Improving a small helical binder against a Paenibacillus sigma subunit

The target is an RNA polymerase sigma subunit from Paenibacillus, or possibly one domain of it. The site is mostly helical and mixes nonpolar, polar and charged side chains. The binder is a 71-residue miniprotein. All structures here are computed, and each effect comes from a model's assessment of the interface rather than from measurement.

Target sequence: MENELQVLMNNYNCVENTFIHKLSEESFFDFPSFWDYYNSVRVVIKETIDKPLDREISRAISFTHAKILEHIIWEYSDNNLGQIKNFPFDKLHLIIERLSFLVDGYFQGYLIDESNFDEELQNPLFNENV

Starting binder: NESPAELILDLEEALLEFAGDDPESAEKAARAMTELVFVLRNSEPDDVYDDAEEVLRAIFGDDFDEDEFLN

Computed backbone of the complex, before any changes:
Amino acid sequence: MENELQVLMNNYNCVENTFIHKLSEESFFDFPSFWDYYNSVRVVIKETIDKPLDREISRAISFTHAKILEHIIWEYSDNNLGQIKNFPFDKLHLIIERLSFLVDGYFQGYLIDESNFDEELQNPLFNENV
Amino acid sequence: NESPAELILDLEEALLEFAGDDPESAEKAARAMTELVFVLRNSEPDDVYDDAEEVLRAIFGDDFDEDEFLN
Repeated sequence: MENELQVLMNNYNCVENTFIHKLSEESFFDFPSFWDYYNSVRVVIKETIDKPLDREISRAISFTHAKILEHIIWEYSDNNLGQIKNFPFDKLHLIIERLSFLVDGYFQGYLIDESNFDEELQNPLFNENV
Repeated sequence: NESPAELILDLEEALLEFAGDDPESAEKAARAMTELVFVLRNSEPDDVYDDAEEVLRAIFGDDFDEDEFLN
């Protein structure tokens, strides 16, 4: 968990080479770092499922979630559509769904089995048989 | 003359301030933030304000303060 918590905190702090830094500072939706972030948070949830909610983790998860949503919302603003490179407009609802269950899973103490999600957006960590 | 997206962004900022580092507040804020994105995606532009208010009332219930979030 220590490495995965660091990935979460690095995204929260917008550290270079994280998904958030690429999204926010480089205007690029990088799927490999998105999945690294997503899977790291899954580990944090798994390791904390039976523990009281932690203030620092709660803040990191909720603030990072908000930052992702802000960039999604900005893509709907006026004449600036498409300013983020590699932005997944056709899969956006699936990404939002994944993030929603991830965040709710931390606060409610659960993890969705990755096989229950739409095959169109597959988690590469859980895709070894496909 | 705020656009629907700018309205939702302002609400997201207010929700983030509400969340702080309190887990109970963060849970409600995170849920509200997500639902507001769906309002932006699905609602007619002229309906966004009213639909956003409905989402916030549904999640925050009697604790909803329209002036705190919508101004």

The binder's first helix lies against target residues from F63 to S77. Its second helix runs from the target's L53, R55 and F107 at one end to I73, Y76 and I96 at the other, and the loop between them passes the target's R55 and R59. Each candidate applies a few swaps to the working design, the best so far, and is compared with it. Swaps always name binder residues.

In the P23A+R41S variant, predicted recognition of the target is far poorer than in the starting design. P23, early in the second helix, normally rests on the target's L53, R55 and S58, while R41 lies against the target's Y76 and hydrogen bonds to it. The candidate cannot be placed reliably, so the loss cannot be traced to either swap.

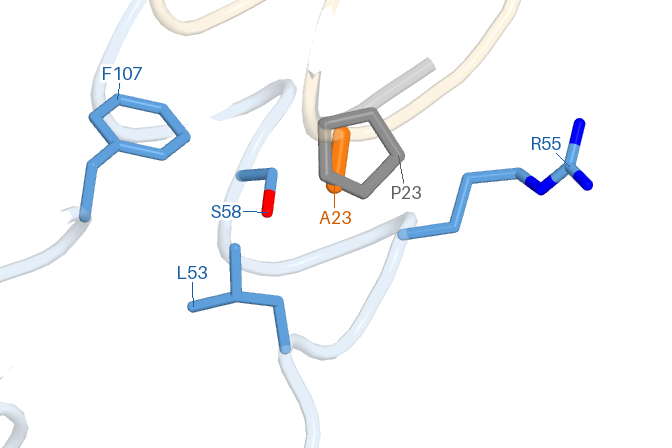
P23A near target L53, R55, S58 and F107, with the old side chain gray, the new one orange and target residues blue. Dashes in these pictures mark polar contacts in a single prediction; the description keeps to bonds found in a majority of the models.

When it comes to P23I+E27I, predicted binding gets much worse. Besides replacing the proline, this removes a glutamate that touches the target's F107 and hydrogen bonds to its Q108. Again the model finds no convincing arrangement. Both candidates lack P23, whose rigid ring may help shape the start of the helix.

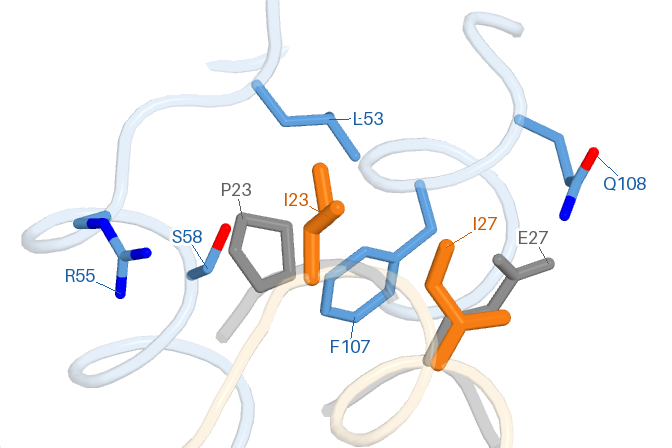
P23I+E27I laid onto the earlier design's pose, with target L53, R55, S58, F107 and Q108.

A first look at G20E+F38Y suggests a large gain in predicted binding. The contacts do little to explain it. E20 only grazes the target's R55 and R59, although its negative charge may suit those arginines, and Y38 meets the target's I96 as F38 did. The binder's D21 even loses its salt bridge to R55, and its E12 shifts from the target's I73 toward the like-charged E70. Both swaps enter the working design.

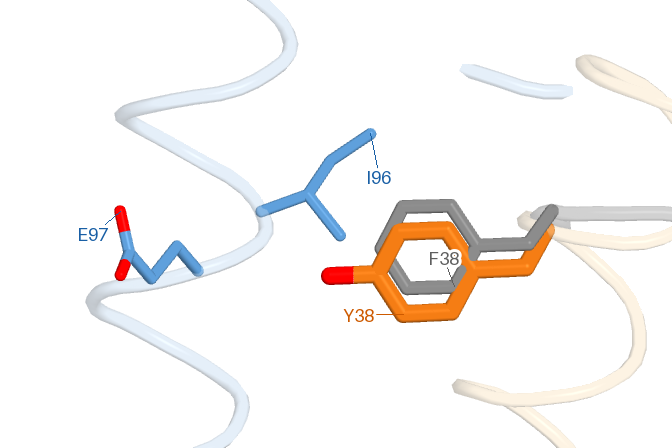
F38Y beside target I96 and E97.

For E12F+A26L+L40Y, we'd expect stronger binding than the working design's. F12 replaces the acid near the target's E70 with a ring lying on L69 and E70, plausibly relieving repulsion. L26 keeps alanine's contacts with the target's S58 and F107 and also presses on R59 and S62. Y40 holds the target's I73 but gives up Y76. In the loop, E20 gains a backbone hydrogen bond to R59 and D21 regains its salt bridge to R55. All three swaps carry forward, sharing the credit.

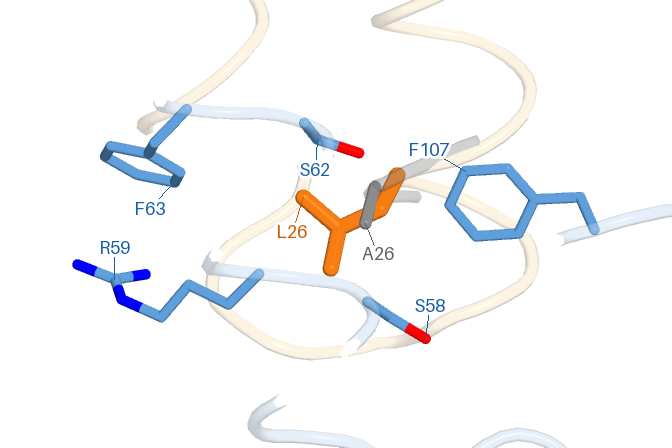
A26L among target S58, R59, S62, F63 and F107.

Following P23S+E27F, the complex is predicted to be less stable. S23 keeps the target's L53 and hydrogen bonds to S58, but no longer leans on R55. F27 removes a negative charge near the target's D104 and spreads over D104, F107 and Q108. These reasonable-looking contacts may not make up for the missing proline, and the candidate is dropped.

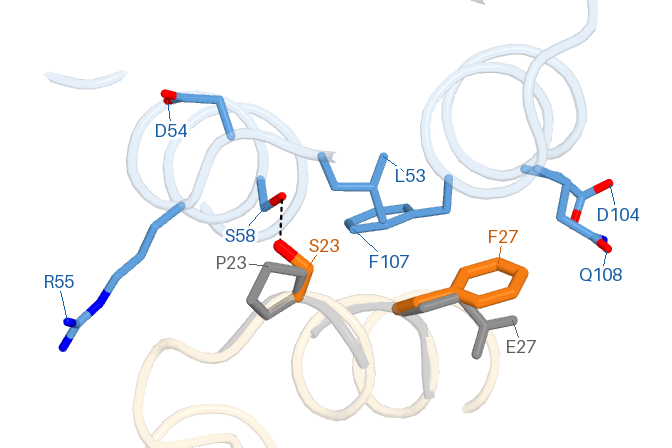
P23S+E27F with target L53, D54, R55, S58, D104, F107 and Q108.

In the A5S+P23N variant, modelled recognition is poorer than in the working design. Position 5 only brushes the target's I73 and S77 either way. N23 hydrogen bonds to the target's S58 and the backbone of L53, but loses the packing against R55, and E20's bond to R59 disappears. Added hydrogen bonds again seem a poor trade for proline's fit.

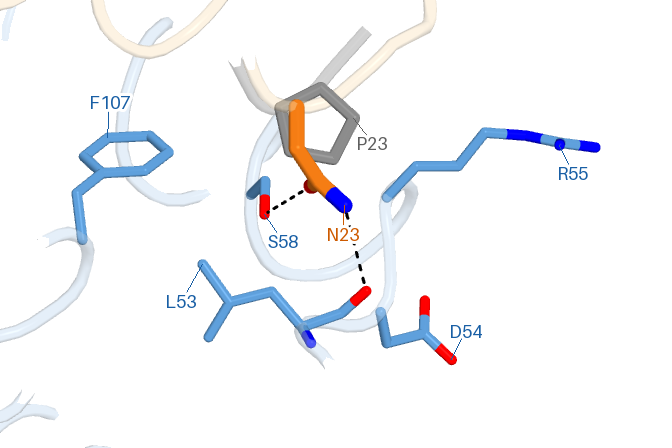
P23N with target L53, D54, R55, S58 and F107.

With L16E+L26F, predicted binding gets much worse. E16, in the first helix, still touches the target's F63 but brings a negative charge close to E70. F26 retains leucine's partners and adds F63, while E20 loses its bond to R59. An acid beside an aromatic ring and another acid is a likely liability, though the larger residue at 26 could contribute.

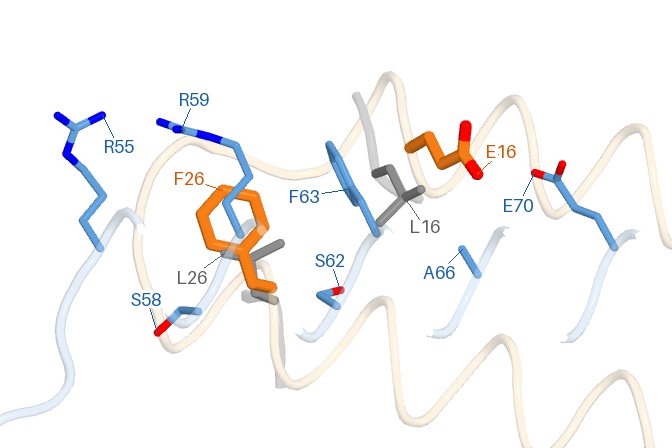
L16E+L26F with target R55, S58, R59, S62, F63, A66 and E70.

L26Y+E27A seems binding-neutral in the model. Y26 also extends to the target's F63, and A27 keeps F107 without placing a charge near D104. The binder's R31 gains a salt bridge to D104, but the loop loses its bonds to R55 and R59, so gains and losses may cancel. A ring can evidently fit at 26, which points suspicion toward L16E in the previous candidate. The working design stays.

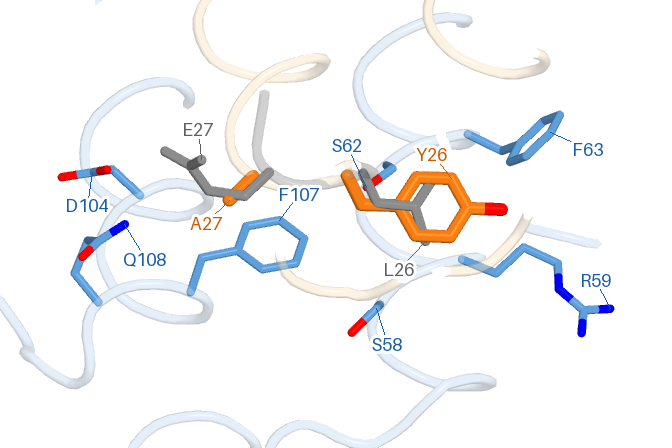
L26Y+E27A with target S58, R59, S62, F63, D104, F107 and Q108.

For D21T+D22R+A30Q, we'd expect weaker binding. T21 trades the salt bridge with the target's R55 for a hydrogen bond and a contact with R59. R22, like the aspartate before it, hardly reaches R55. Q30 meets the target's V103 and F107, where alanine made little contact. Removing two acids and adding a base near the target's arginines probably works against this candidate.

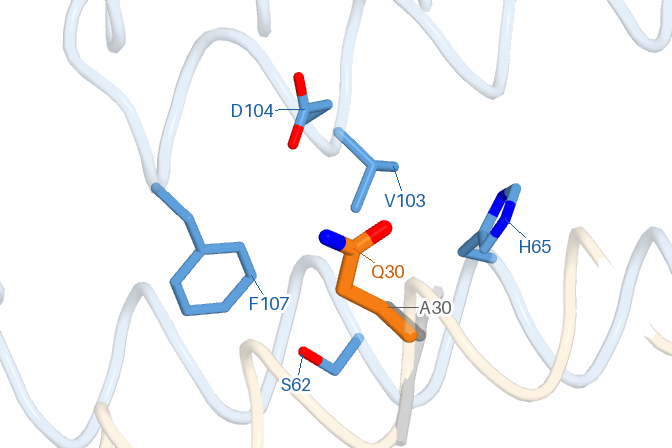
A30Q with target S62, H65, V103, D104 and F107.

Following L26V+Y40M, the predicted complex is far less stable. The shorter V26 keeps the target's S58, S62 and F107 but no longer reaches R59, and the loop's bonds to R55 and R59 both go. M40 touches the target's Y76 as well as I73. Valine's short reach and weaker liking for helices may matter, though the two swaps are not separated.

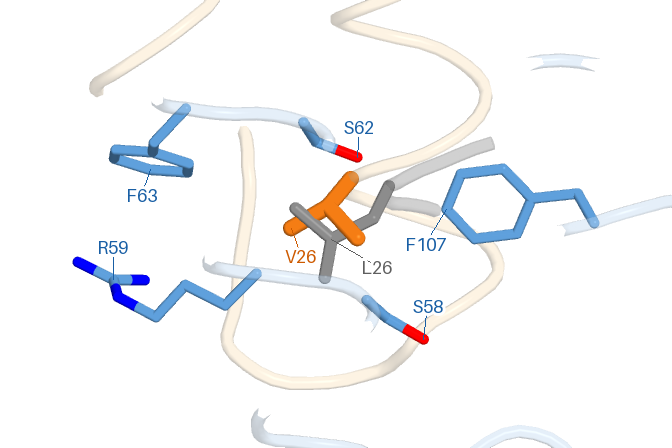
L26V among target S58, R59, S62, F63 and F107.

In the L16K+D21E+M33I variant, predicted recognition is poorer. K16 still lies on the target's F63, now with a charged tip. E21 touches R55 without forming aspartate's salt bridge, and I33 adds the target's L69 to its contact with A66. The binder's L26 also slips off F107 and E20 loses its bond to R59, so several small disruptions may be adding up.

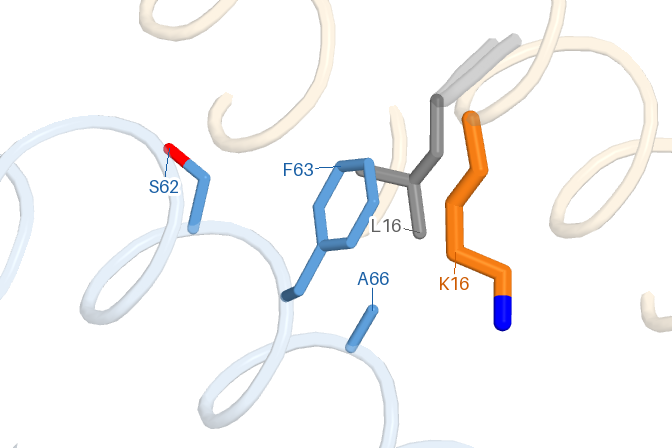
L16K with target S62, F63 and A66.

As for F12Y+Y40L, predicted binding gets worse. Y12 adds the target's A66 and I73 to L69 and E70, and L40 recovers Y76. Meanwhile the binder's I8 leaves I73, and D21 switches its salt bridge from R55 to R59. The contacts offer no clear cause, but they show that touching more residues need not improve a design.

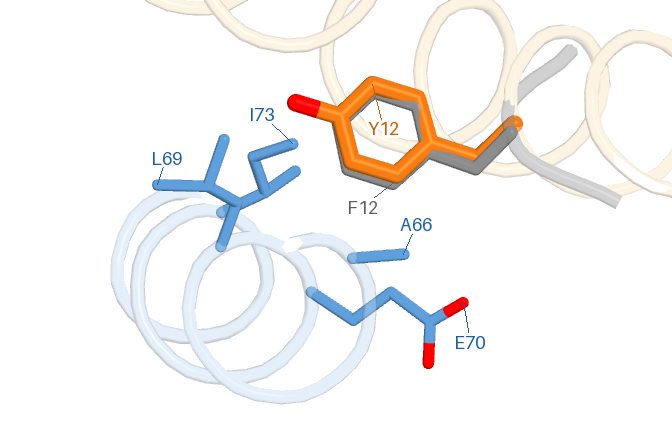
F12Y with target A66, L69, E70 and I73.

L9K+E27R seems to hurt predicted binding badly. L9 sits against the target's E70, I73 and W74, whereas K9 makes a salt bridge with E70 and abandons the other two. R27 stays on the target's F107 and removes the like charge near D104. An exposed salt bridge competes with water, so it is probably poor payment for lost nonpolar packing.

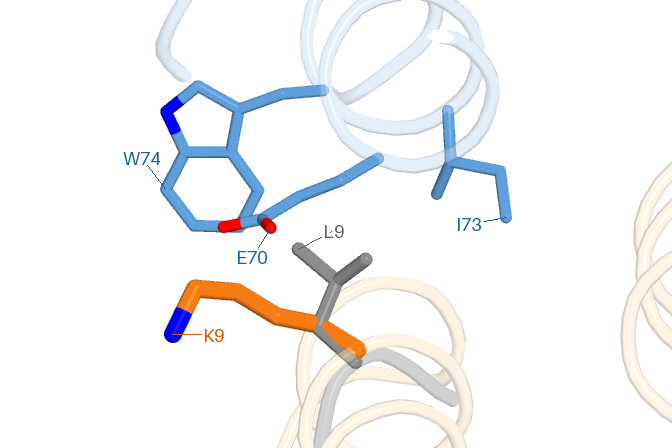
L9K with target E70, I73 and W74.

For F12M+L16E+V37W, we'd expect weaker binding than the working design's. M12 exchanges the target's L69 for I73, and E16 leaves F63 while sitting near E70. V37 touched the target's L69 and I73, whereas W37 reaches I72, I73, Y76, L92 and I96. The loop loses its bonds to R55 and R59, though D21 forms a new salt bridge to R59. The combination is dropped.

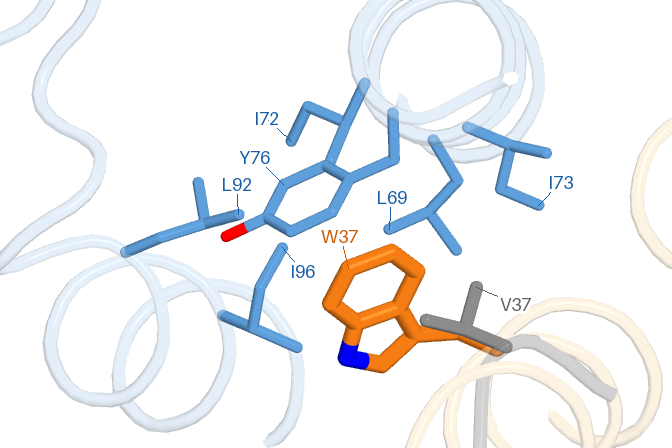
V37W with target L69, I72, I73, Y76, L92 and I96.

Following A30S+V37W, the complex is predicted to be more stable. S30 hydrogen bonds to the target's S62, which alanine only skimmed. W37 keeps valine's L69 and I73 and extends to I72, Y76, L92 and I96, a broad nonpolar patch suited to a large ring. The binder's F12 also gains A66 and I73. This suggests that F12M or L16E burdened the previous candidate, although S30 may supply part of the difference. Both swaps join the working design.

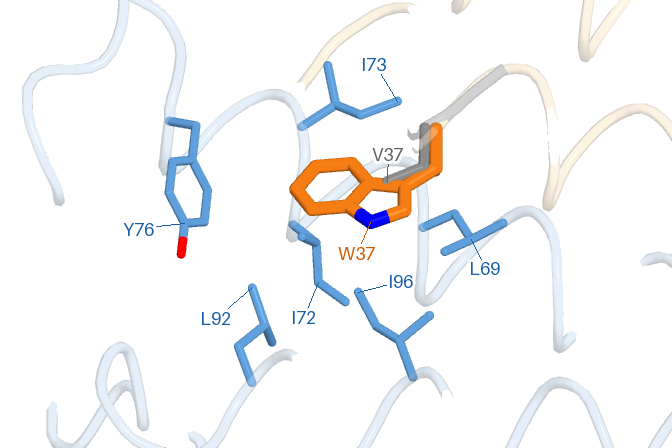
V37W among target L69, I72, I73, Y76, L92 and I96.

In the L16S+R41L variant, predicted recognition is far poorer. L16 rests on the target's S62 and F63, but S16 makes no lasting contact, while L41 meets the target's Y76 as arginine did. Nearby, the binder's F12 loses A66, and the backbone bonds from E20 to R59 and L26 to S62 vanish. Leucine at 16 may brace this whole region.

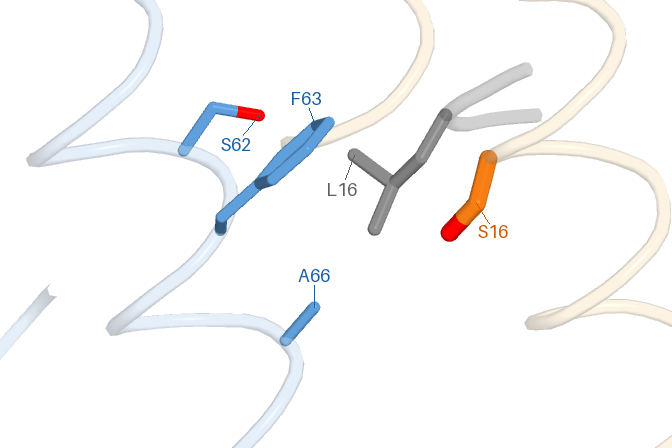
L16S with target S62, F63 and A66.

The best design overall is therefore the A30S+V37W candidate, which carries E12F+G20E+A26L+A30S+V37W+F38Y+L40Y relative to the start. Its modelled interface is confident, and it is predicted to bind far better than the starting binder.

Final binder: NESPAELILDLFEALLEFAEDDPESLEKASRAMTELWYVYRNSEPDDVYDDAEEVLRAIFGDDFDEDEFLN

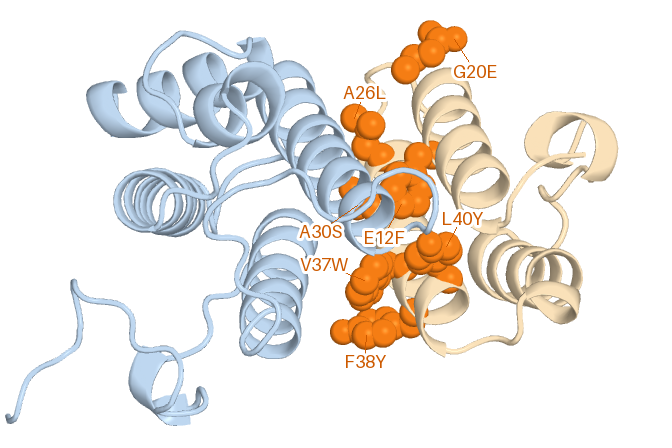
The final complex, with the target pale blue, the binder pale orange and side chains that differ from the start as orange spheres.

The predictions favor nonpolar coverage of this target, bearing in mind that every swap was tested alongside others. On the binder's first helix, that means leucine at 9 against the target's I73 and W74, phenylalanine at 12 over A66, L69 and I73, and leucine at 16 on F63. On the second, it means proline at 23 against L53, R55 and S58, leucine at 26 between R59 and F107, and tryptophan at 37 across the patch from L69 to I96. Tyrosine at 40 adds cover on I73. Tyrosine at 38 arrived with the large gain, but has no steady contact in the final model.

Polar residues are favored where they have partners: acids at binder positions 20 and 21 near the target's R55 and R59, serine at 30 for S62, and the untested threonine at 34 for H65. The predictions argue against replacing P23, putting charged or small polar residues at 9 or 16, shortening L26 to valine, placing acids near the target's E70, and making the loop more positive.